The target is an MD-2-related lipid-recognition domain-containing protein from the fungus Gigaspora. Its site consists of several strands and their adjoining loops, where exposed hydrophobic side chains lie alongside basic ones.

Target sequence: MNGNLILISIFLLLTRSFTVKANVGWSDCSFNAIDVPIMDATFFSPDPIGPAGTNLSVQVTQSLIKPTTRFTKLVIQFTSVKGTPIGHSRHPLVESIDKIDDTFLAVVPQFLPANYLIKVAVVEVGLGGYTWNCILFHRP

Starting minibinder, 85 residues: SMDEELKKVLERFFKDHDEFRKKADSASDEEIEKFRKKFEGLFEEFRKIHKKYGNIKDLLKEAFGQRGLDLDNVLPDDFDLDKDN

In the starting design, the binder's first two helices lay against the target's Leu127, Gly128 and Tyr130, while an acidic loop near the binder's C-terminus reached the target's Arg90. Every structure and binding outcome described here was computed, and none was measured experimentally. Each round mutated the template, meaning the best design up to that point.

## Round 1: D72L

The binder's Asp72, in the C-terminal loop, rested against the target's Pro85 and made a backbone hydrogen bond to its Arg90. With leucine in its place, predicted affinity was lower, and the template stayed as it was. The variant could not be placed reliably on the target, so there were no new contacts to interpret. Leucine is close to aspartate in size, which suggests that charge or polarity mattered here.

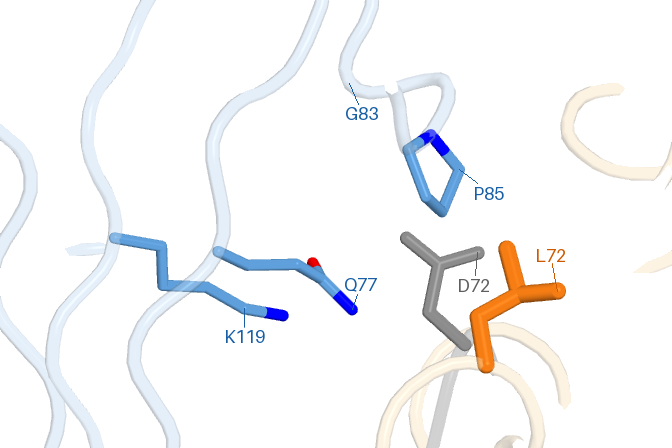
D72L near the target's Gln77, Pro85 and Lys119, with the old side chain in gray, the new one in orange and target residues in blue. Dashes in these pictures mark polar contacts in a single prediction; the text follows the consensus of the predictions, so the two can differ.

## Round 2: D72Y

The same aspartate, beside the target's Pro85 and Arg90, became tyrosine, an aromatic residue with a polar tip. Predicted binding was far weaker, and the mutation was dropped. No dependable arrangement of the complex emerged. A hydroxyl on a large ring apparently could not stand in for a compact carboxylate.

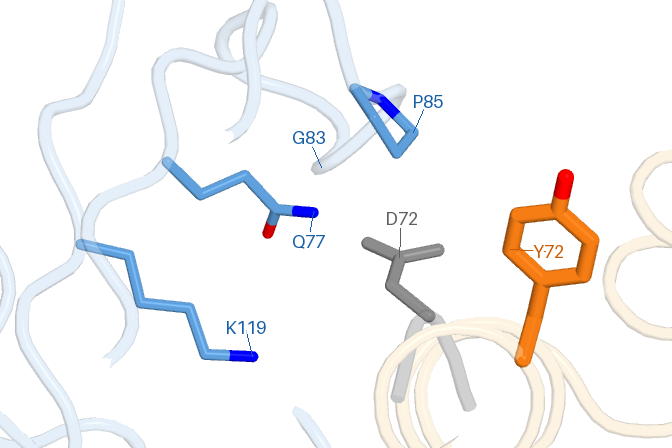
D72Y, shown with the target's Gln77, Gly83, Pro85 and Lys119.

## Round 3: D72W

Tryptophan replaced the binder's Asp72, bringing a broad ring system to the position that touched the target's Pro85. This was predicted to diminish binding sharply, so the starting design remained the template. The binder's placement was again uncertain. Aspartate often stabilizes turns, and one possibility is that it shaped the loop for its backbone bond to the target's Arg90.

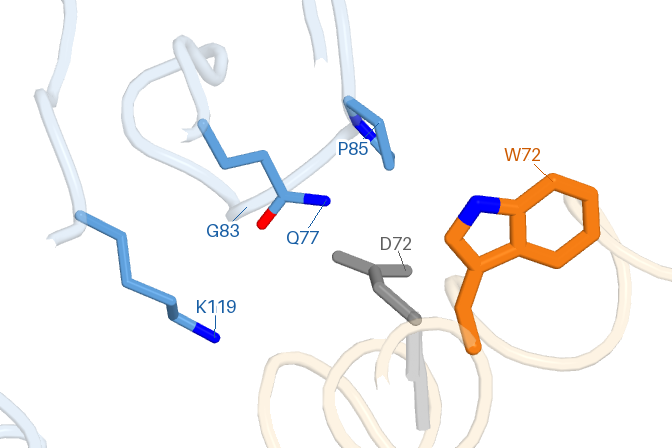
D72W beside the target's Gln77, Pro85 and Lys119.

## Round 4: F20I/R21K/D77E

In the binder's first helix, Phe20 had touched the target's Leu127 and Arg21 the target's Tyr130, while the binder's loop residue Asp77 had formed a salt bridge with the target's Arg90. With all three mutated, predicted affinity was higher, and this variant became the template.

The binder shifted on the target. Its Ile20 only grazed the target's Leu127 and Tyr130, its Lys21 kept the packing on that tyrosine, and its Glu77 paired with the target's Lys73 while lying against Arg90. The binder's Ala24 also reached the target's Trp132, and its Arg36 left the target's Leu127. The new seating may explain the gain, but no single mutation can be credited.

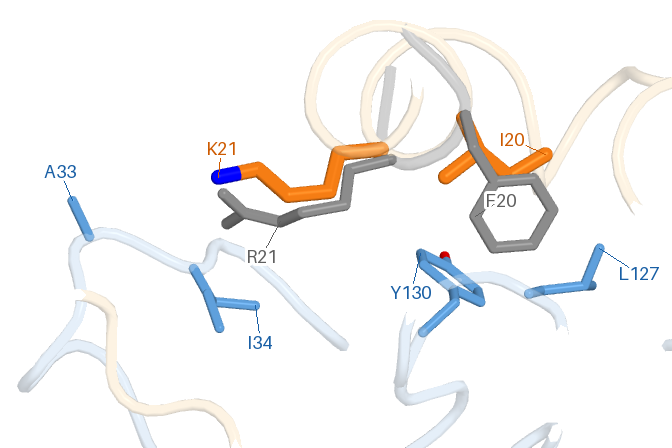
F20I and R21K with the target's Ile34, Leu127 and Tyr130, the old binder superimposed on the new pose.

## Round 5: L75F

The binder's Leu75, a loop residue in marginal contact with the target's Arg90 and Val125, became phenylalanine. Predicted binding was stronger, and the mutation was carried forward. Phe75 made a backbone hydrogen bond to the target's Arg90. Nearby, the binder's Pro76 settled on the target's Phe71 and its Asp78 formed a salt bridge with the target's Arg70, although its Asp25 lost packing on the target's Ile65. Because the gains involved backbone and neighbours, the benefit probably came from repositioning the loop.

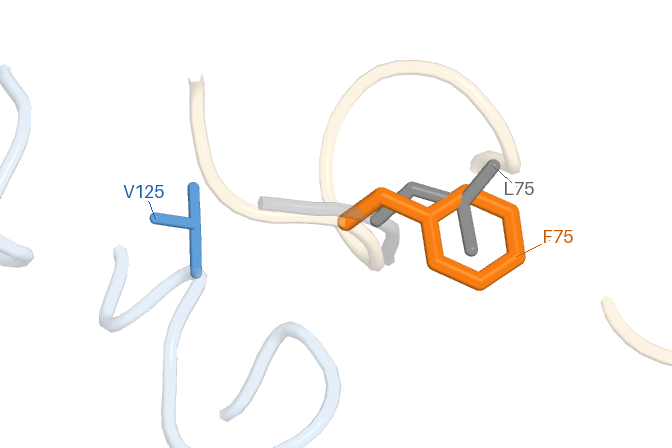
L75F next to the target's Val125.

## Round 6: D25R

Just past the first helix, the binder's Asp25 only brushed the target's Ile65 and Lys66. Substituting arginine was predicted to boost binding, and it joined the template. Arg25 lay against the target's Pro37 and Ile65 and hydrogen-bonded to the backbone of the target's Trp132. Its length likely let it reach a surface that aspartate could not. Elsewhere, the binder's Arg36 exchanged packing on the target's Gly126 for a salt bridge with Glu124, and the binder's His17 came off the target's Tyr130.

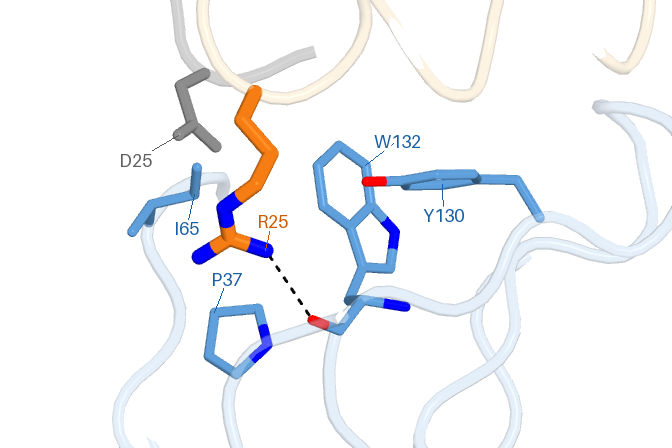
D25R among the target's Pro37, Ile65, Tyr130 and Trp132.

## Round 7: I32V

Ile32, in the binder's second helix, sat against the target's Leu127 and was shortened to valine. Predicted affinity was about the same, so the template kept isoleucine. Valine still touched that leucine, and the binder's Pro76 picked up the target's Val125. The extra carbon of isoleucine seemed dispensable.

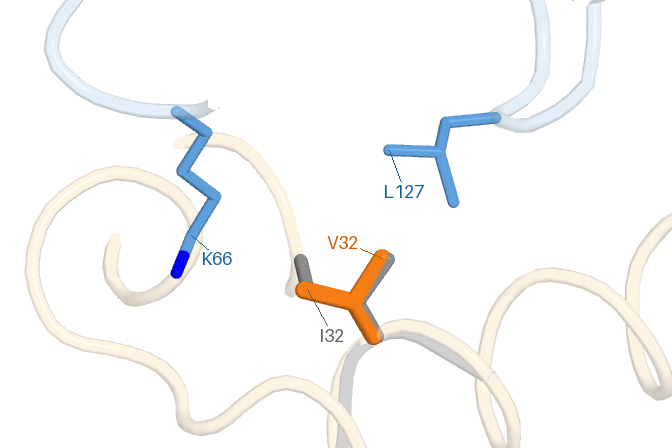
I32V with the target's Lys66 and Leu127.

## Round 8: A24I

The binder's Ala24, which lay on the target's Tyr130 and Trp132, was enlarged to isoleucine. The mutation was expected neither to help nor to hurt and was not adopted. Ile24 touched the same rings. The binder's Ile32 and Arg36 gained packing on the target's Lys66 and Leu127, respectively, but its Arg25 lost the hydrogen bond to the target's Trp132 and its Arg36 the bridge to the target's Glu124. These changes may have cancelled out.

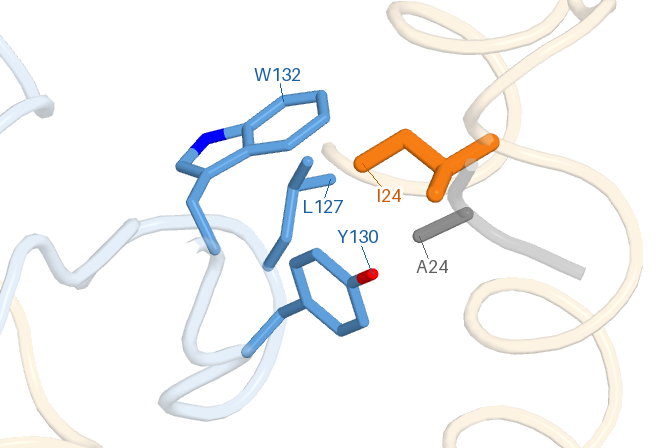
A24I alongside the target's Leu127, Tyr130 and Trp132.

## Round 9: V74Q

Glutamine replaced the binder's loop residue Val74, which had rested on the target's Gly128. Predicted binding was weaker, and valine stayed. Gln74 merely skimmed the target's Val125, Gly128 and Gly129. A flexible, polar side chain probably suited this largely nonpolar stretch less well than a compact, branched one.

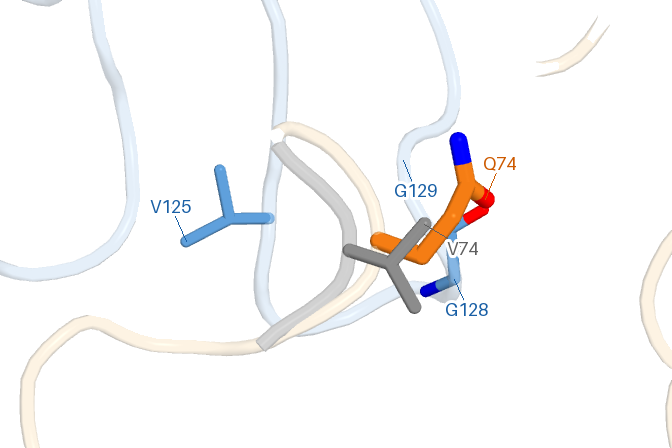
V74Q near the target's Val125, Gly128 and Gly129.

## Round 10: D72W

In the current template, the binder's Asp72 touched the target's His88 and retained its backbone bond to Arg90. Tryptophan, tried in this new setting, was expected to hurt greatly and was discarded. As in round 3, the complex could not be modelled with confidence, suggesting that the preference for aspartate had survived the binder's shift.

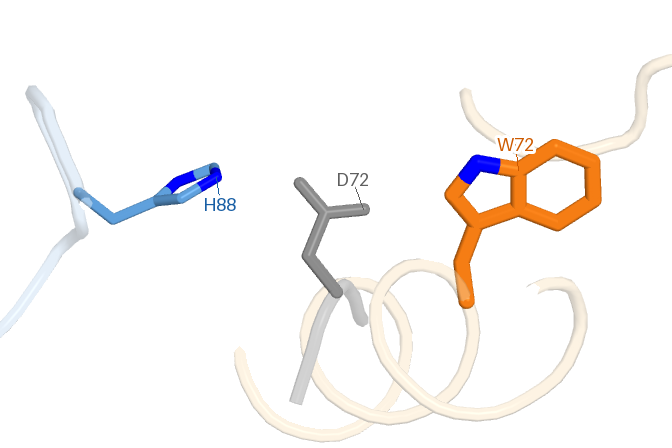
D72W by the target's His88, with the variant superimposed on the earlier design's pose.

## Round 11: D70F

The binder's loop residue Asp70, hydrogen-bonded to the target's Gln77 and His88, became phenylalanine. Predicted binding was essentially unchanged, and the template was retained. The ring lay against the target's Gln77, Pro85 and His88, while the binder's Asp72 and Asn73 lost packing on the target's His88 and Val75, respectively. The new nonpolar contact plausibly just offset what was given up.

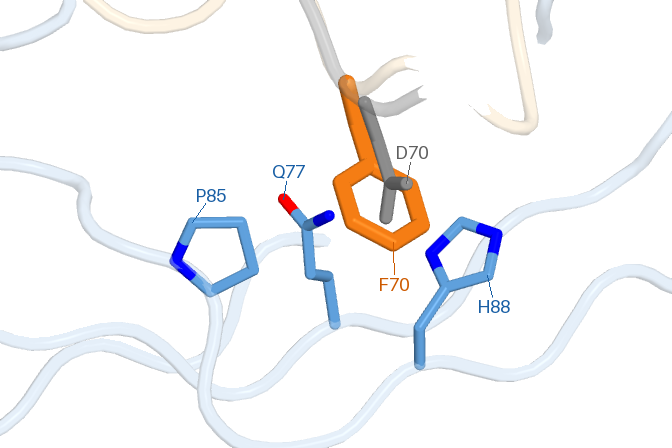
D70F with the target's Gln77, Pro85 and His88.

## Round 12: F39W

Phe39, in the binder's second helix, covered the target's Leu127 and Gly128. With tryptophan there, predicted affinity was far lower, so phenylalanine remained. Trp39 touched the same residues, but the C-terminal loop's contacts changed. The binder's Asn73 left the target's Val75 and formed a backbone-to-backbone hydrogen bond with Gly129, and the binder's Phe75 lost its bond to the target's Arg90. The larger ring may have pushed the loop out of position.

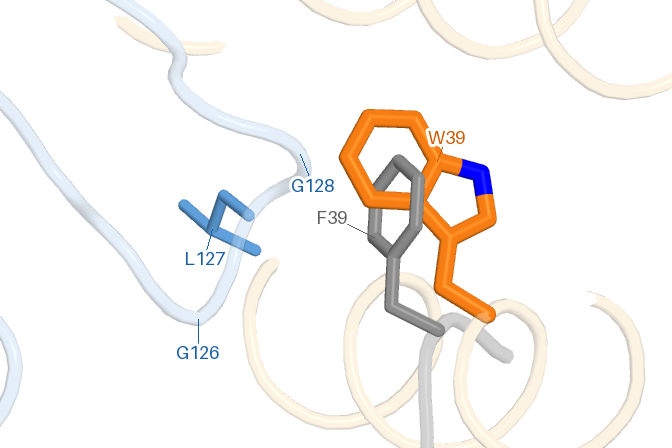
F39W against the target's Gly126, Leu127 and Gly128.

## Round 13: F75I

The binder's Phe75, with its backbone hydrogen bond to the target's Arg90, was changed to isoleucine. Predicted affinity held roughly steady, and the template kept phenylalanine. Ile75 preserved the bond, so an aromatic ring appeared unnecessary. The contacts did not explain why leucine had done less well.

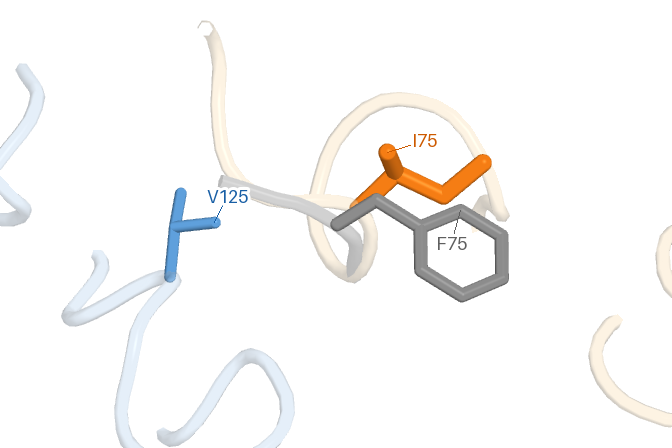
F75I beside the target's Val125.

## Round 14: I20Y/D72Y/E77F

Three binder positions became aromatic at once. Ile20 had touched the target's Leu127, Asp72 the target's His88 and Arg90, and Glu77 had paired with the target's Lys73. The combination was predicted to diminish binding severely and was set aside. It gave no trustworthy placement, and the individual effects could not be separated. D72Y was a plausible contributor, given its result alone in round 2.

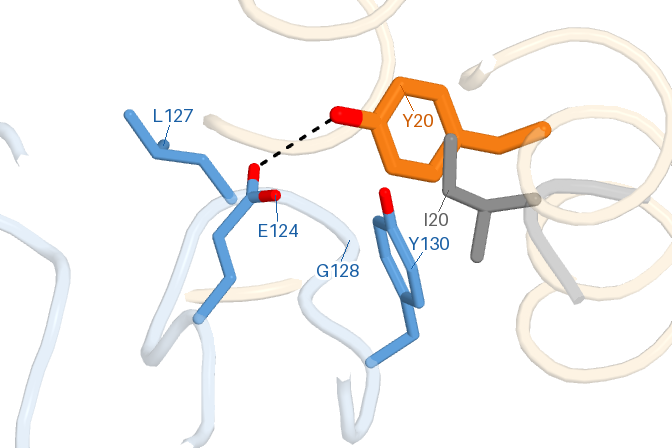
I20Y with the target's Glu124, Leu127, Gly128 and Tyr130.

## Round 15: E77D

The binder's Glu77, which lay against the target's Lys73 in a salt bridge, was returned to aspartate. Predicted binding was stronger, and this became the template. Asp77 bridged to both Lys73 and Arg90 of the target, although the binder's Val74 lost its packing on the target's Gly128. The shorter side chain likely placed its charge better between the basic groups. This hinted that round 4 owed its gain to the helix mutations, though the template had changed since then.

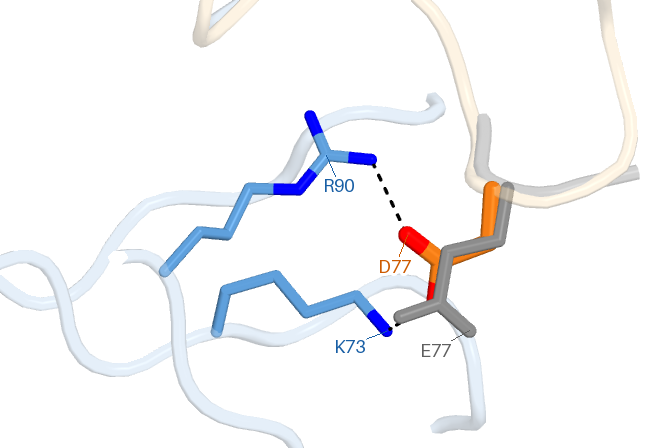
E77D with the target's Lys73 and Arg90.

## Round 16: A24K

Lysine replaced the binder's Ala24, which sat on the target's Tyr130 and Trp132. Predicted affinity was lower, and alanine was kept. Lys24 made only glancing contact with the target's Asp35, Tyr130 and Trp132, and the binder's Arg25 lost its hydrogen bond to that tryptophan's backbone. Isoleucine had cost the same bond without a net penalty, so poorer packing by the long, charged side chain may have made the difference.

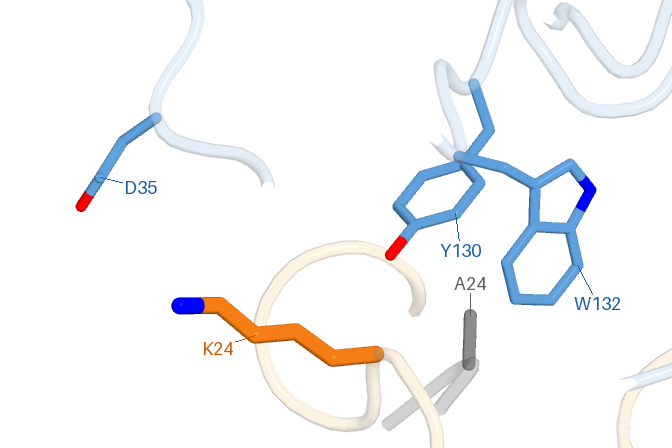
A24K near the target's Asp35, Tyr130 and Trp132.

## The resulting design

The best design came from round 15. It carried F20I/R21K/D25R/L75F relative to the start, its predicted binding was far stronger, and its interface was modelled with confidence.

Final sequence: SMDEELKKVLERFFKDHDEIKKKARSASDEEIEKFRKKFEGLFEEFRKIHKKYGNIKDLLKEAFGQRGLDLDNVFPDDFDLDKDN

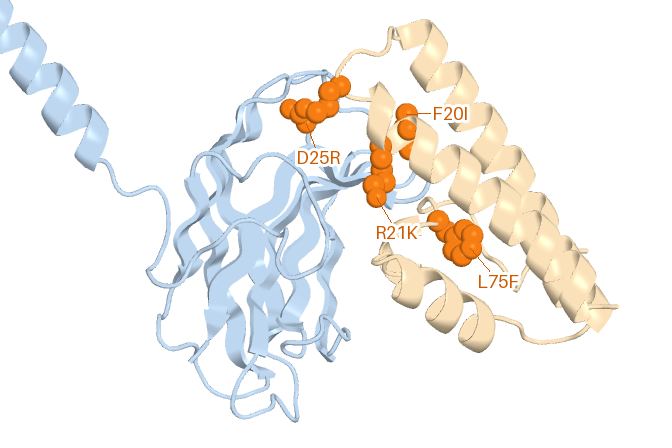
The whole final complex, with the target in pale blue, the binder in pale orange and the side chains that differ from the start as orange spheres.

## What this target wants

On the binder's helices, the predictions favored nonpolar side chains of fitting size: Ile20, isoleucine or valine at 32, and Phe39 around the target's Leu127, with alanine or isoleucine at 24 on the target's Tyr130 and Trp132. Arginine was favored over aspartate at binder position 25, where it reached the target's Pro37, Ile65 and Trp132 backbone.

In the binder's C-terminal loop, they favored aspartate at 72, a backbone anchor to the target's Arg90, and aspartate at 77, paired with the target's Lys73 and Arg90. Phenylalanine or isoleucine at binder position 75 supported further backbone bonding to that arginine, while position 70 accepted aspartate or phenylalanine.

The predictions argued against leucine or large aromatics at binder position 72, tryptophan at 39, glutamine at 74 and lysine at 24.